Scientist: The target is a pentapeptide repeat-containing protein from the Rhizobium/Agrobacterium group.

Target sequence: MQCCSPAKPLVMTCYPKPHNIRERYAAGERHFADLDDDDDCYYDLTGADLRGAVFCGSRFIGDFTNANLEGADFSGCPIKTSIFTGAKLANATFYQASICGTNFLGADLRGANFLEADYYGYRFKSGDLPDH

Starting nanobody: QVQLQESGGGLVQAGGSLRLSCAASGTKFIIILMGWYRQAPGKEREFVAAILRSGSTNYADSVKGRFTISRDNAKNTVYLQMNSLKPEDTAVYYCAVFAFDGVDLQAYEYWGQGTQVTVSS

Structure prediction before any mutation:
Amino acid sequence: MQCCSPAKPLVMTCYPKPHNIRERYAAGERHFADLDDDDDCYYDLTGADLRGAVFCGSRFIGDFTNANLEGADFSGCPIKTSIFTGAKLANATFYQASICGTNFLGADLRGANFLEADYYGYRFKSGDLPDH
Amino acid sequence: QVQLQESGGGLVQAGGSLRLSCAASGTKFIIILMGWYRQAPGKEREFVAAILRSGSTNYADSVKGRFTISRDNAKNTVYLQMNSLKPEDTAVYYCAVFAFDGVDLQAYEYWGQGTQVTVSS
Repeated sequence: MQCCSPAKPLVMTCYPKPHNIRERYAAGERHFADLDDDDDCYYDLTGADLRGAVFCGSRFIGDFTNANLEGADFSGCPIKTSIFTGAKLANATFYQASICGTNFLGADLRGANFLEADYYGYRFKSGDLPDH
Repeated sequence: QVQLQESGGGLVQAGGSLRLSCAASGTKFIIILMGWYRQAPGKEREFVAAILRSGSTNYADSVKGRFTISRDNAKNTVYLQMNSLKPEDTAVYYCAVFAFDGVDLQAYEYWGQGTQVTVSS
């Protein structure tokens, strides 16, 4: 069971990682293969415009609260404990992502694909969505 | 802040049935997944079955067709009907609940203390 580790609050033990993802995206970059979850630290991407971004199976933690992620591709990404509260995720894909502890409350998941995503051993079927 | 009350384990002959229950209680939580996991002696804990708030279910291959998970959303209670039990099903069965705290919106795992299921040949 690949993601049975206890979820932990992002705000208690880890500082946001220094990063330039917003600048890279503004400059036209769409593929982010270099992300990591070292020390269980997260990327602060709250409110970011990341439409169509492709995360290339990267293992990372992101705070995407209220981000625009329409059409974004999280396929194969281990992103446990990430936050998507209020995010725009229409037509995004989480195909085969590992999403234990990931929060989608208030997110727009119209057309989102969670096929074969893993949530504490629950493997999503076609058309399944997490609570949002 | 979630408390789990498990029941229904015990000793049963091969081919028999048991029904496990797990009631979740507490305040200010949003339950998103309820499930059953088991651990046999000398083995790692493994997924058995889980059910989303929507009613969608998923089963480990080893129990598919024999076990049925269901939930009562009004009571925050999950059930596991275990039919056609085999000695290989012998394990401690843990209820688990994966929920958001309604205040800080963080994800939390809550685990029951476990109930022994023993299937004799």

Colleague: All structures and binding changes here are computational predictions, not experimental observations.

Scientist: The first design combines R53Y in CDR2 with E109F in CDR3. R53 lies against target D131, and E109 against target P6 and Y120. Does the pair help, hurt or make no difference?

Colleague: It is predicted to hurt badly. The binder can no longer be placed reliably, so there are no contacts to explain why. The starting design stays.

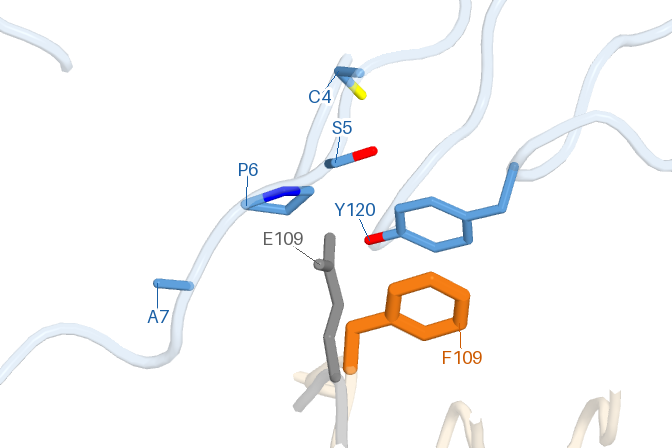
E109F is shown near target P6 and Y120, with the old side chain gray, the new one orange and target residues blue. Each close-up shows one of several predicted models, with close polar atoms joined by dashes; the discussion ignores those that don't recur across predictions.

Scientist: Binder R53 touches target D131, while Q106 and A107 in CDR3 touch target P9 and G101. Would binding be better or worse after R53S, Q106R and A107I?

Colleague: Better, by prediction, making this the best design so far. S53 hydrogen-bonds to target D131, while R106 and I107 keep the old partners. Binder L105 gains target I83, and binder F100 loses target T102. The new hydrogen bond may help, but no edit is isolated.

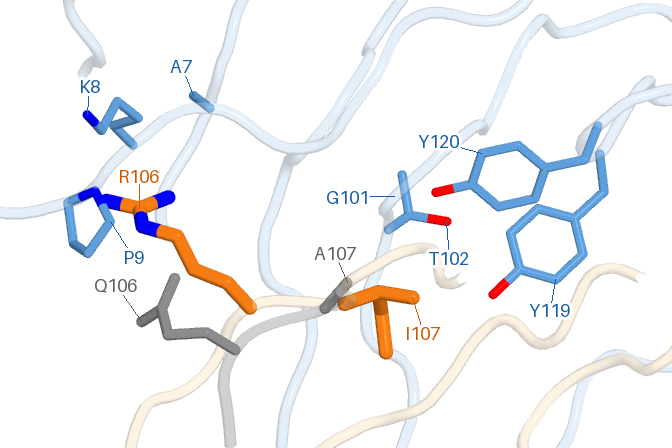
Q106R and A107I are shown with target P9, G101 and Y120.

Scientist: I32 in CDR1 now meets target L105 and Y119, and F100 in CDR3 meets that same leucine. Will the target be bound less tightly after I32S and F100L?

Colleague: No, the prediction is tighter binding, and both edits carry forward. S32 touches and hydrogen-bonds to target Y119, L100 contacts target N103 and L105, and binder I107 reaches target Y120. The smaller side chains may together let the loops settle closer.

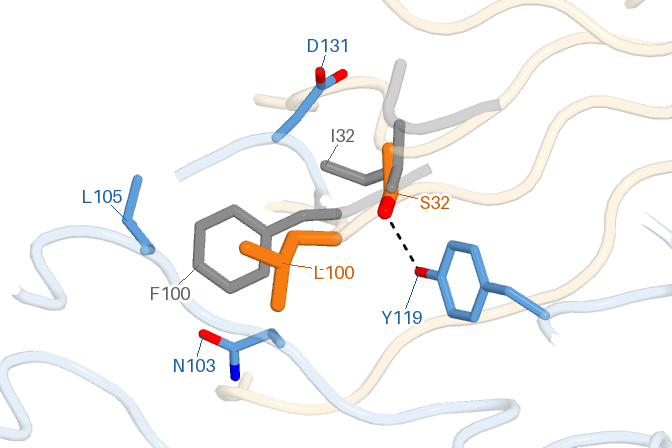
I32S and F100L are shown with target N103, L105, Y119 and D131.

Scientist: F98 in CDR3 rests against target Y120. Could you check whether F98L gives the target a stronger partner than the best design so far?

Colleague: No, a weaker one is predicted, so F98 stays. Leucine touches target Y119 as well as Y120, but binder S32 loses its packing against Y119, and binder L33 against Y120. An aromatic ring probably supports this tyrosine patch better.

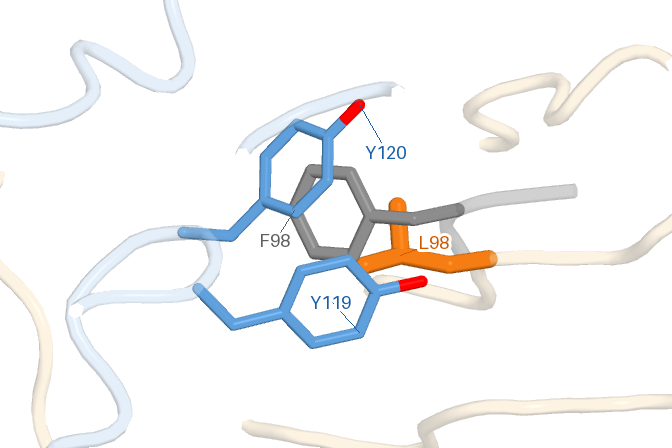
F98L is shown beside target Y119 and Y120.

Scientist: L33 in CDR1 contacts target Y119, Y120 and Y122, while D104 in CDR3 has no steady partner. What happens to binding with L33F and D104S?

Colleague: It likely drops sharply, and neither edit is kept. F33 loses target Y120, and binder S32 loses its hold on target Y119. S104 has no steady partner either, so I suspect the ring fits poorly among the tyrosines, though D104S could contribute.

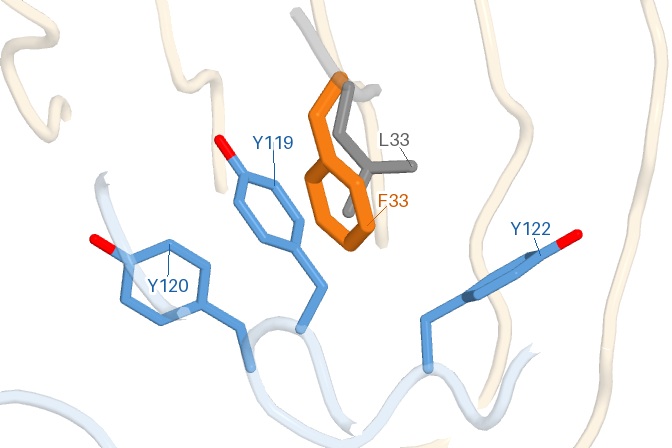
L33F is shown with target Y119, Y120 and Y122.

Scientist: S54 in CDR2 only grazes target D131. How would you rate S54A: helpful, harmful or neutral?

Colleague: Neutral in the predictions, and it is not adopted. Alanine brushes the same aspartate, suggesting that the hydroxyl contributes little in this design.

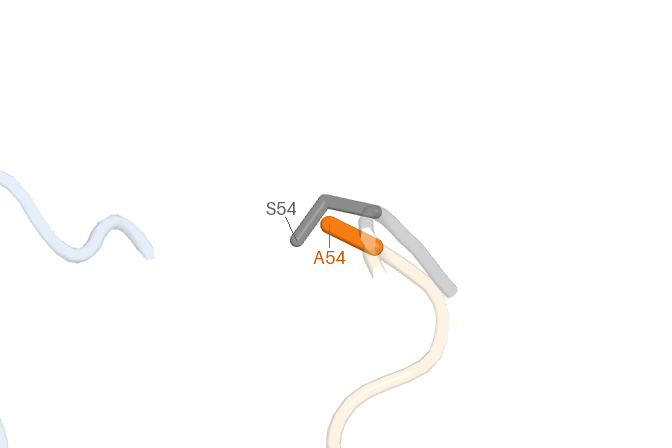
The binder's S54A edit is shown in close-up.

Scientist: The binder's L105, in CDR3, touches target I83 and hydrogen-bonds through its backbone to target N103. Would L105F bind better or worse?

Colleague: Neither, binding is expected to be similar, so leucine stays. Phenylalanine trades target I83 for target L105 and keeps the hydrogen bond. A backbone bond needs no particular side chain, which may explain the tolerance.

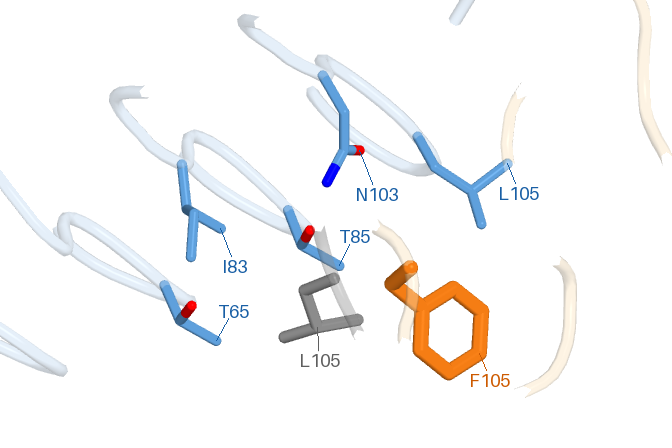
Binder L105F is shown with target I83, T85, N103 and L105.

Scientist: Binder L33 sits among target Y119, Y120 and Y122, and binder L100 against target N103 and L105. Will L33Y with L100V loosen the hold on the target?

Colleague: Yes, predicted binding is far weaker, and both are dropped. Y33 touches target Y119 and hydrogen-bonds to the backbone of target Y120, but loses Y122. V100 only skims target N103, and binder S32 again lets go of target Y119. Too much bulk at 33, too little reach at 100, or both could be responsible.

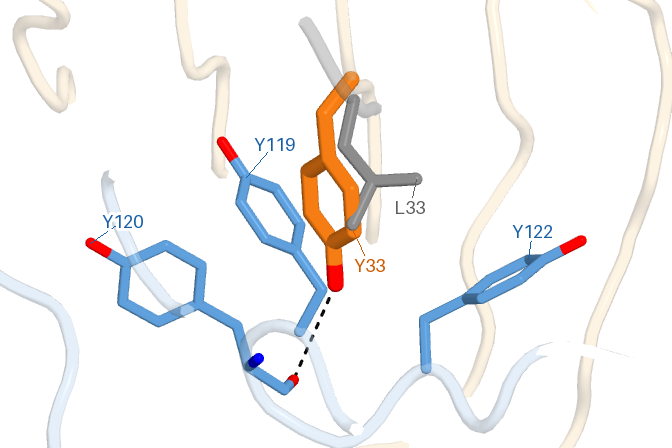
L33Y is shown with target Y119, Y120 and Y122.

Scientist: T57 in CDR2 makes a backbone hydrogen bond to target K125, and V103 in CDR3 has no lasting contact. Could you check whether T57A with V103E makes a stronger partner?

Colleague: Yes, a stronger one as modelled, and it becomes the best design so far. A57 keeps the backbone bond, E103 finds no steady partner, and binder S56 gains a hydrogen bond to target Y122. CDR2 may shift favorably, but the edited residues' contacts do not explain the gain.

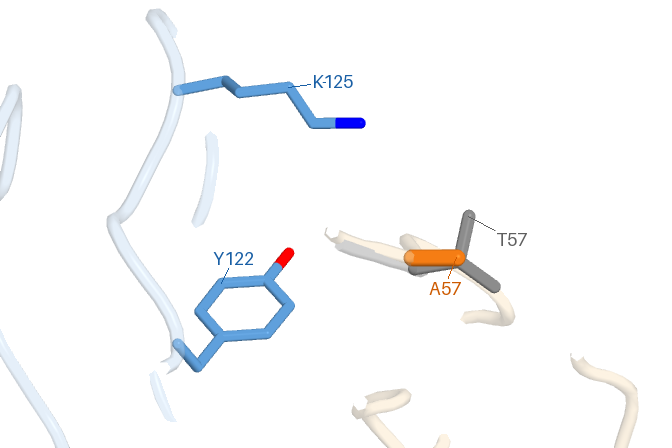
T57A is shown near target Y122 and K125.

Scientist: Binder F98 still leans on target Y120. What happens to binding with F98Y?

Colleague: It is predicted to fall steeply, so F98 stays. Tyrosine keeps that contact, while binder L105 loses target T85, which hardly explains so large a drop. Perhaps the added hydroxyl is buried without a hydrogen-bond partner.

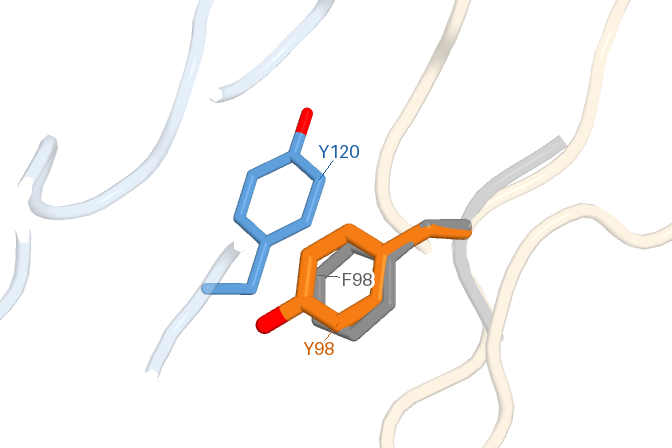
F98Y is shown beside target Y120.

Scientist: Binder S53 hydrogen-bonds to target D131 through backbone and side chain, and S54 brushes it. Y108 in CDR3 touches target A7. Do S53L, S54D and Y108F together help, hurt or change nothing?

Colleague: They hurt predicted binding greatly, and none is kept. L53 touches target D131 without the hydrogen bonds, D54 and F108 lack steady contacts, and binder S56 loses its bonds to target Y122 and D128. Leucine's side chain cannot hydrogen-bond, and the new aspartate may repel target D131, but the blame cannot be apportioned.

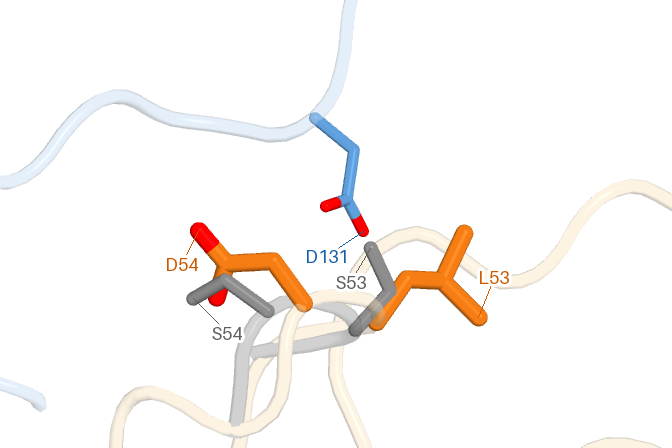
S53L and S54D are shown near target D131.

Scientist: Binder L100 contacts target N103 and L105, and binder I107 contacts target G101, N103 and Y120. Will the target be held less tightly after L100W and I107F?

Colleague: Yes, less tightly by prediction, so both are set aside. W100 keeps the same partners, but F107 loses target N103, and binder S53 loses its backbone bond to target D131. The larger rings may push neighboring loops out of position.

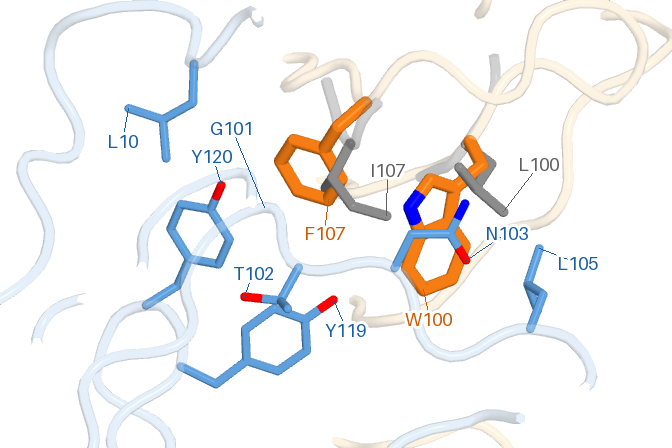
L100W and I107F are shown with target G101, N103, L105 and Y120.

Scientist: L52 in CDR2 touches target Y122. Would the nanobody bind better or worse after L52F?

Colleague: Better, the predictions say, and this is now the best design so far. F52 reaches target Y119, F124, P130 and D131 as well as Y122. Binder S32 moves its hydrogen bond from target Y119 to D131. The ring probably fills space among the aromatic residues and proline that leucine leaves open.

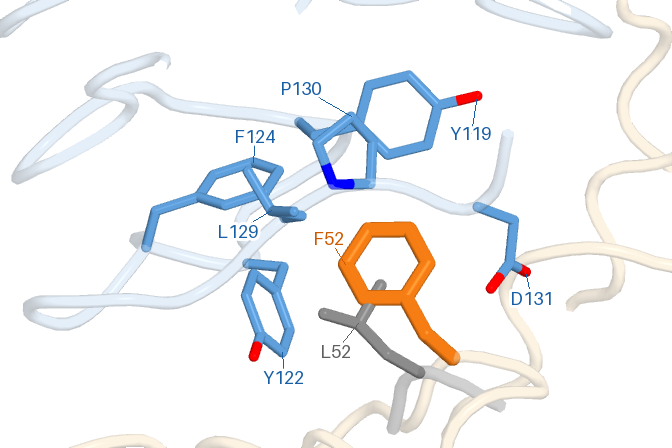
L52F is shown with target Y119, Y122, F124, P130 and D131.

Scientist: Binder L33 still lies against target Y119, Y120 and Y122. What happens to binding with L33R?

Colleague: It is expected to plunge, so leucine stays. No dependable bound arrangement emerges. A long, charged side chain is plausibly hard to bury among those rings.

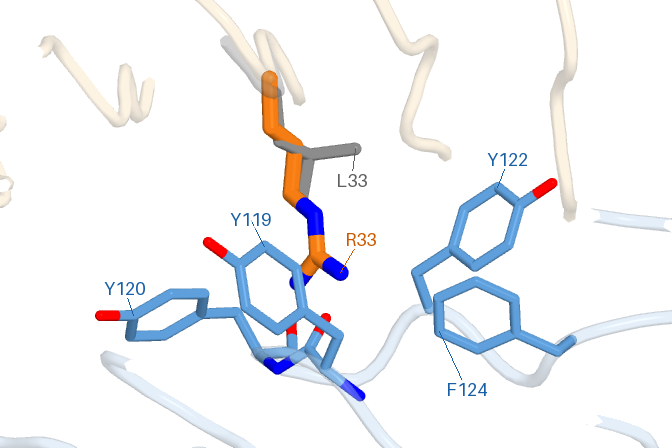
L33R is laid onto the earlier design's pose, with target Y119, Y120, Y122 and F124.

Scientist: Binder S32 hydrogen-bonds to target D131, and binder L100 meets target N103 and L105. Rate S32N with L100F: helpful, harmful or neutral?

Colleague: Harmful to computed binding, and neither carries forward. N32 touches and bonds to target Y119 instead of D131, while F100 keeps target L105 but loses N103. Either loss could matter.

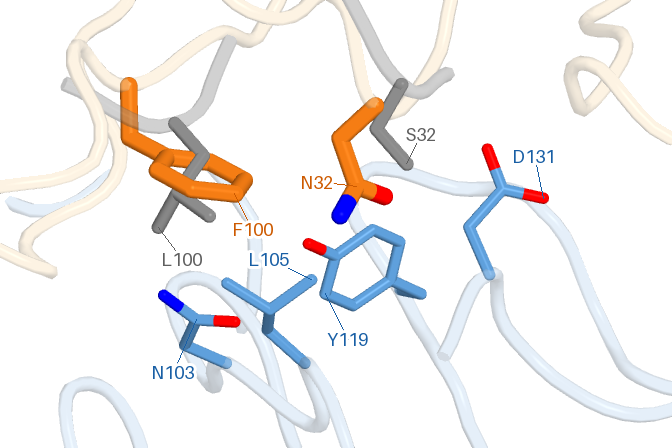
S32N and L100F are shown with target N103, L105, Y119 and D131.

Scientist: Binder F52 spans target Y119, Y122, F124, P130 and D131. Would binding be better or worse after F52I?

Colleague: Far worse, as predicted here, so F52 stays. Isoleucine reaches only target Y122, and binder S32 switches from target D131 back to Y119. This supports the idea that the site needs a broad ring, beyond hydrophobicity alone.

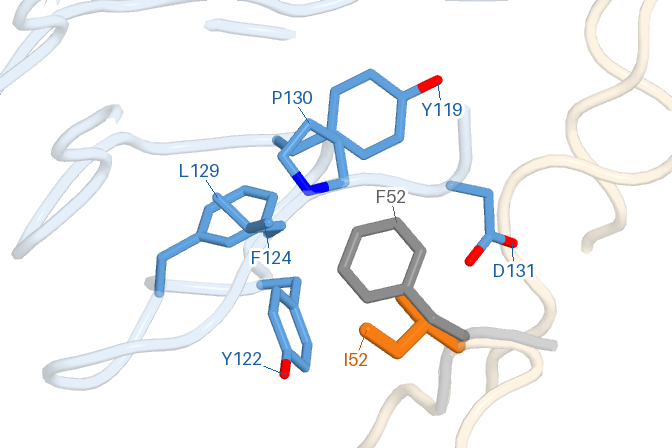
F52I is shown with target Y119, Y122, F124, P130 and D131.

Scientist: Which design is best overall?

Colleague: The one carrying I32S, L52F, R53S, T57A, F100L, V103E, Q106R and A107I. It is predicted to bind far better than the start, with a confidently modelled interface.

Its sequence is: QVQLQESGGGLVQAGGSLRLSCAASGTKFIISLMGWYRQAPGKEREFVAAIFSSGSANYADSVKGRFTISRDNAKNTVYLQMNSLKPEDTAVYYCAVFALDGEDLRIYEYWGQGTQVTVSS

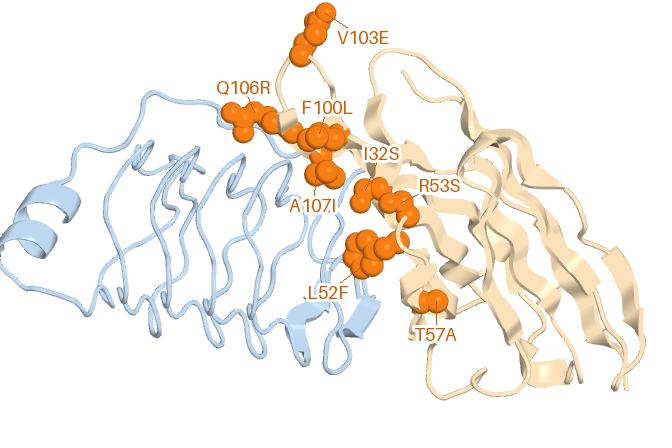
The final complex is shown with the target pale blue, the binder pale orange and side chains that differ from the start as orange spheres.

Scientist: What does this target want from a binder?

Colleague: The predictions favor a closely fitted nonpolar surface against target Y119, Y120 and Y122. Single edits support phenylalanine at binder positions 52 and 98, and every design replacing binder L33 fares far worse. Framework Y37 and F47 and CDR2 N58 also contact this stretch, though they are untested.

Around that core, the favored designs offer binder serines 32 and 53 as hydrogen-bond partners for target D131, and aliphatic L100 and I107 near target N103. Those preferences come from combined edits, so they are less certain. Binder positions 57 and 105 bond through their backbones and tolerate the substitutions tried.

On the binder, the predictions argue against arginine at 33, isoleucine at 52, and leucine or tyrosine at 98. More tentatively, they disfavor rings at 33, 100 and 107, and greasy or acidic replacements for the serines facing target D131.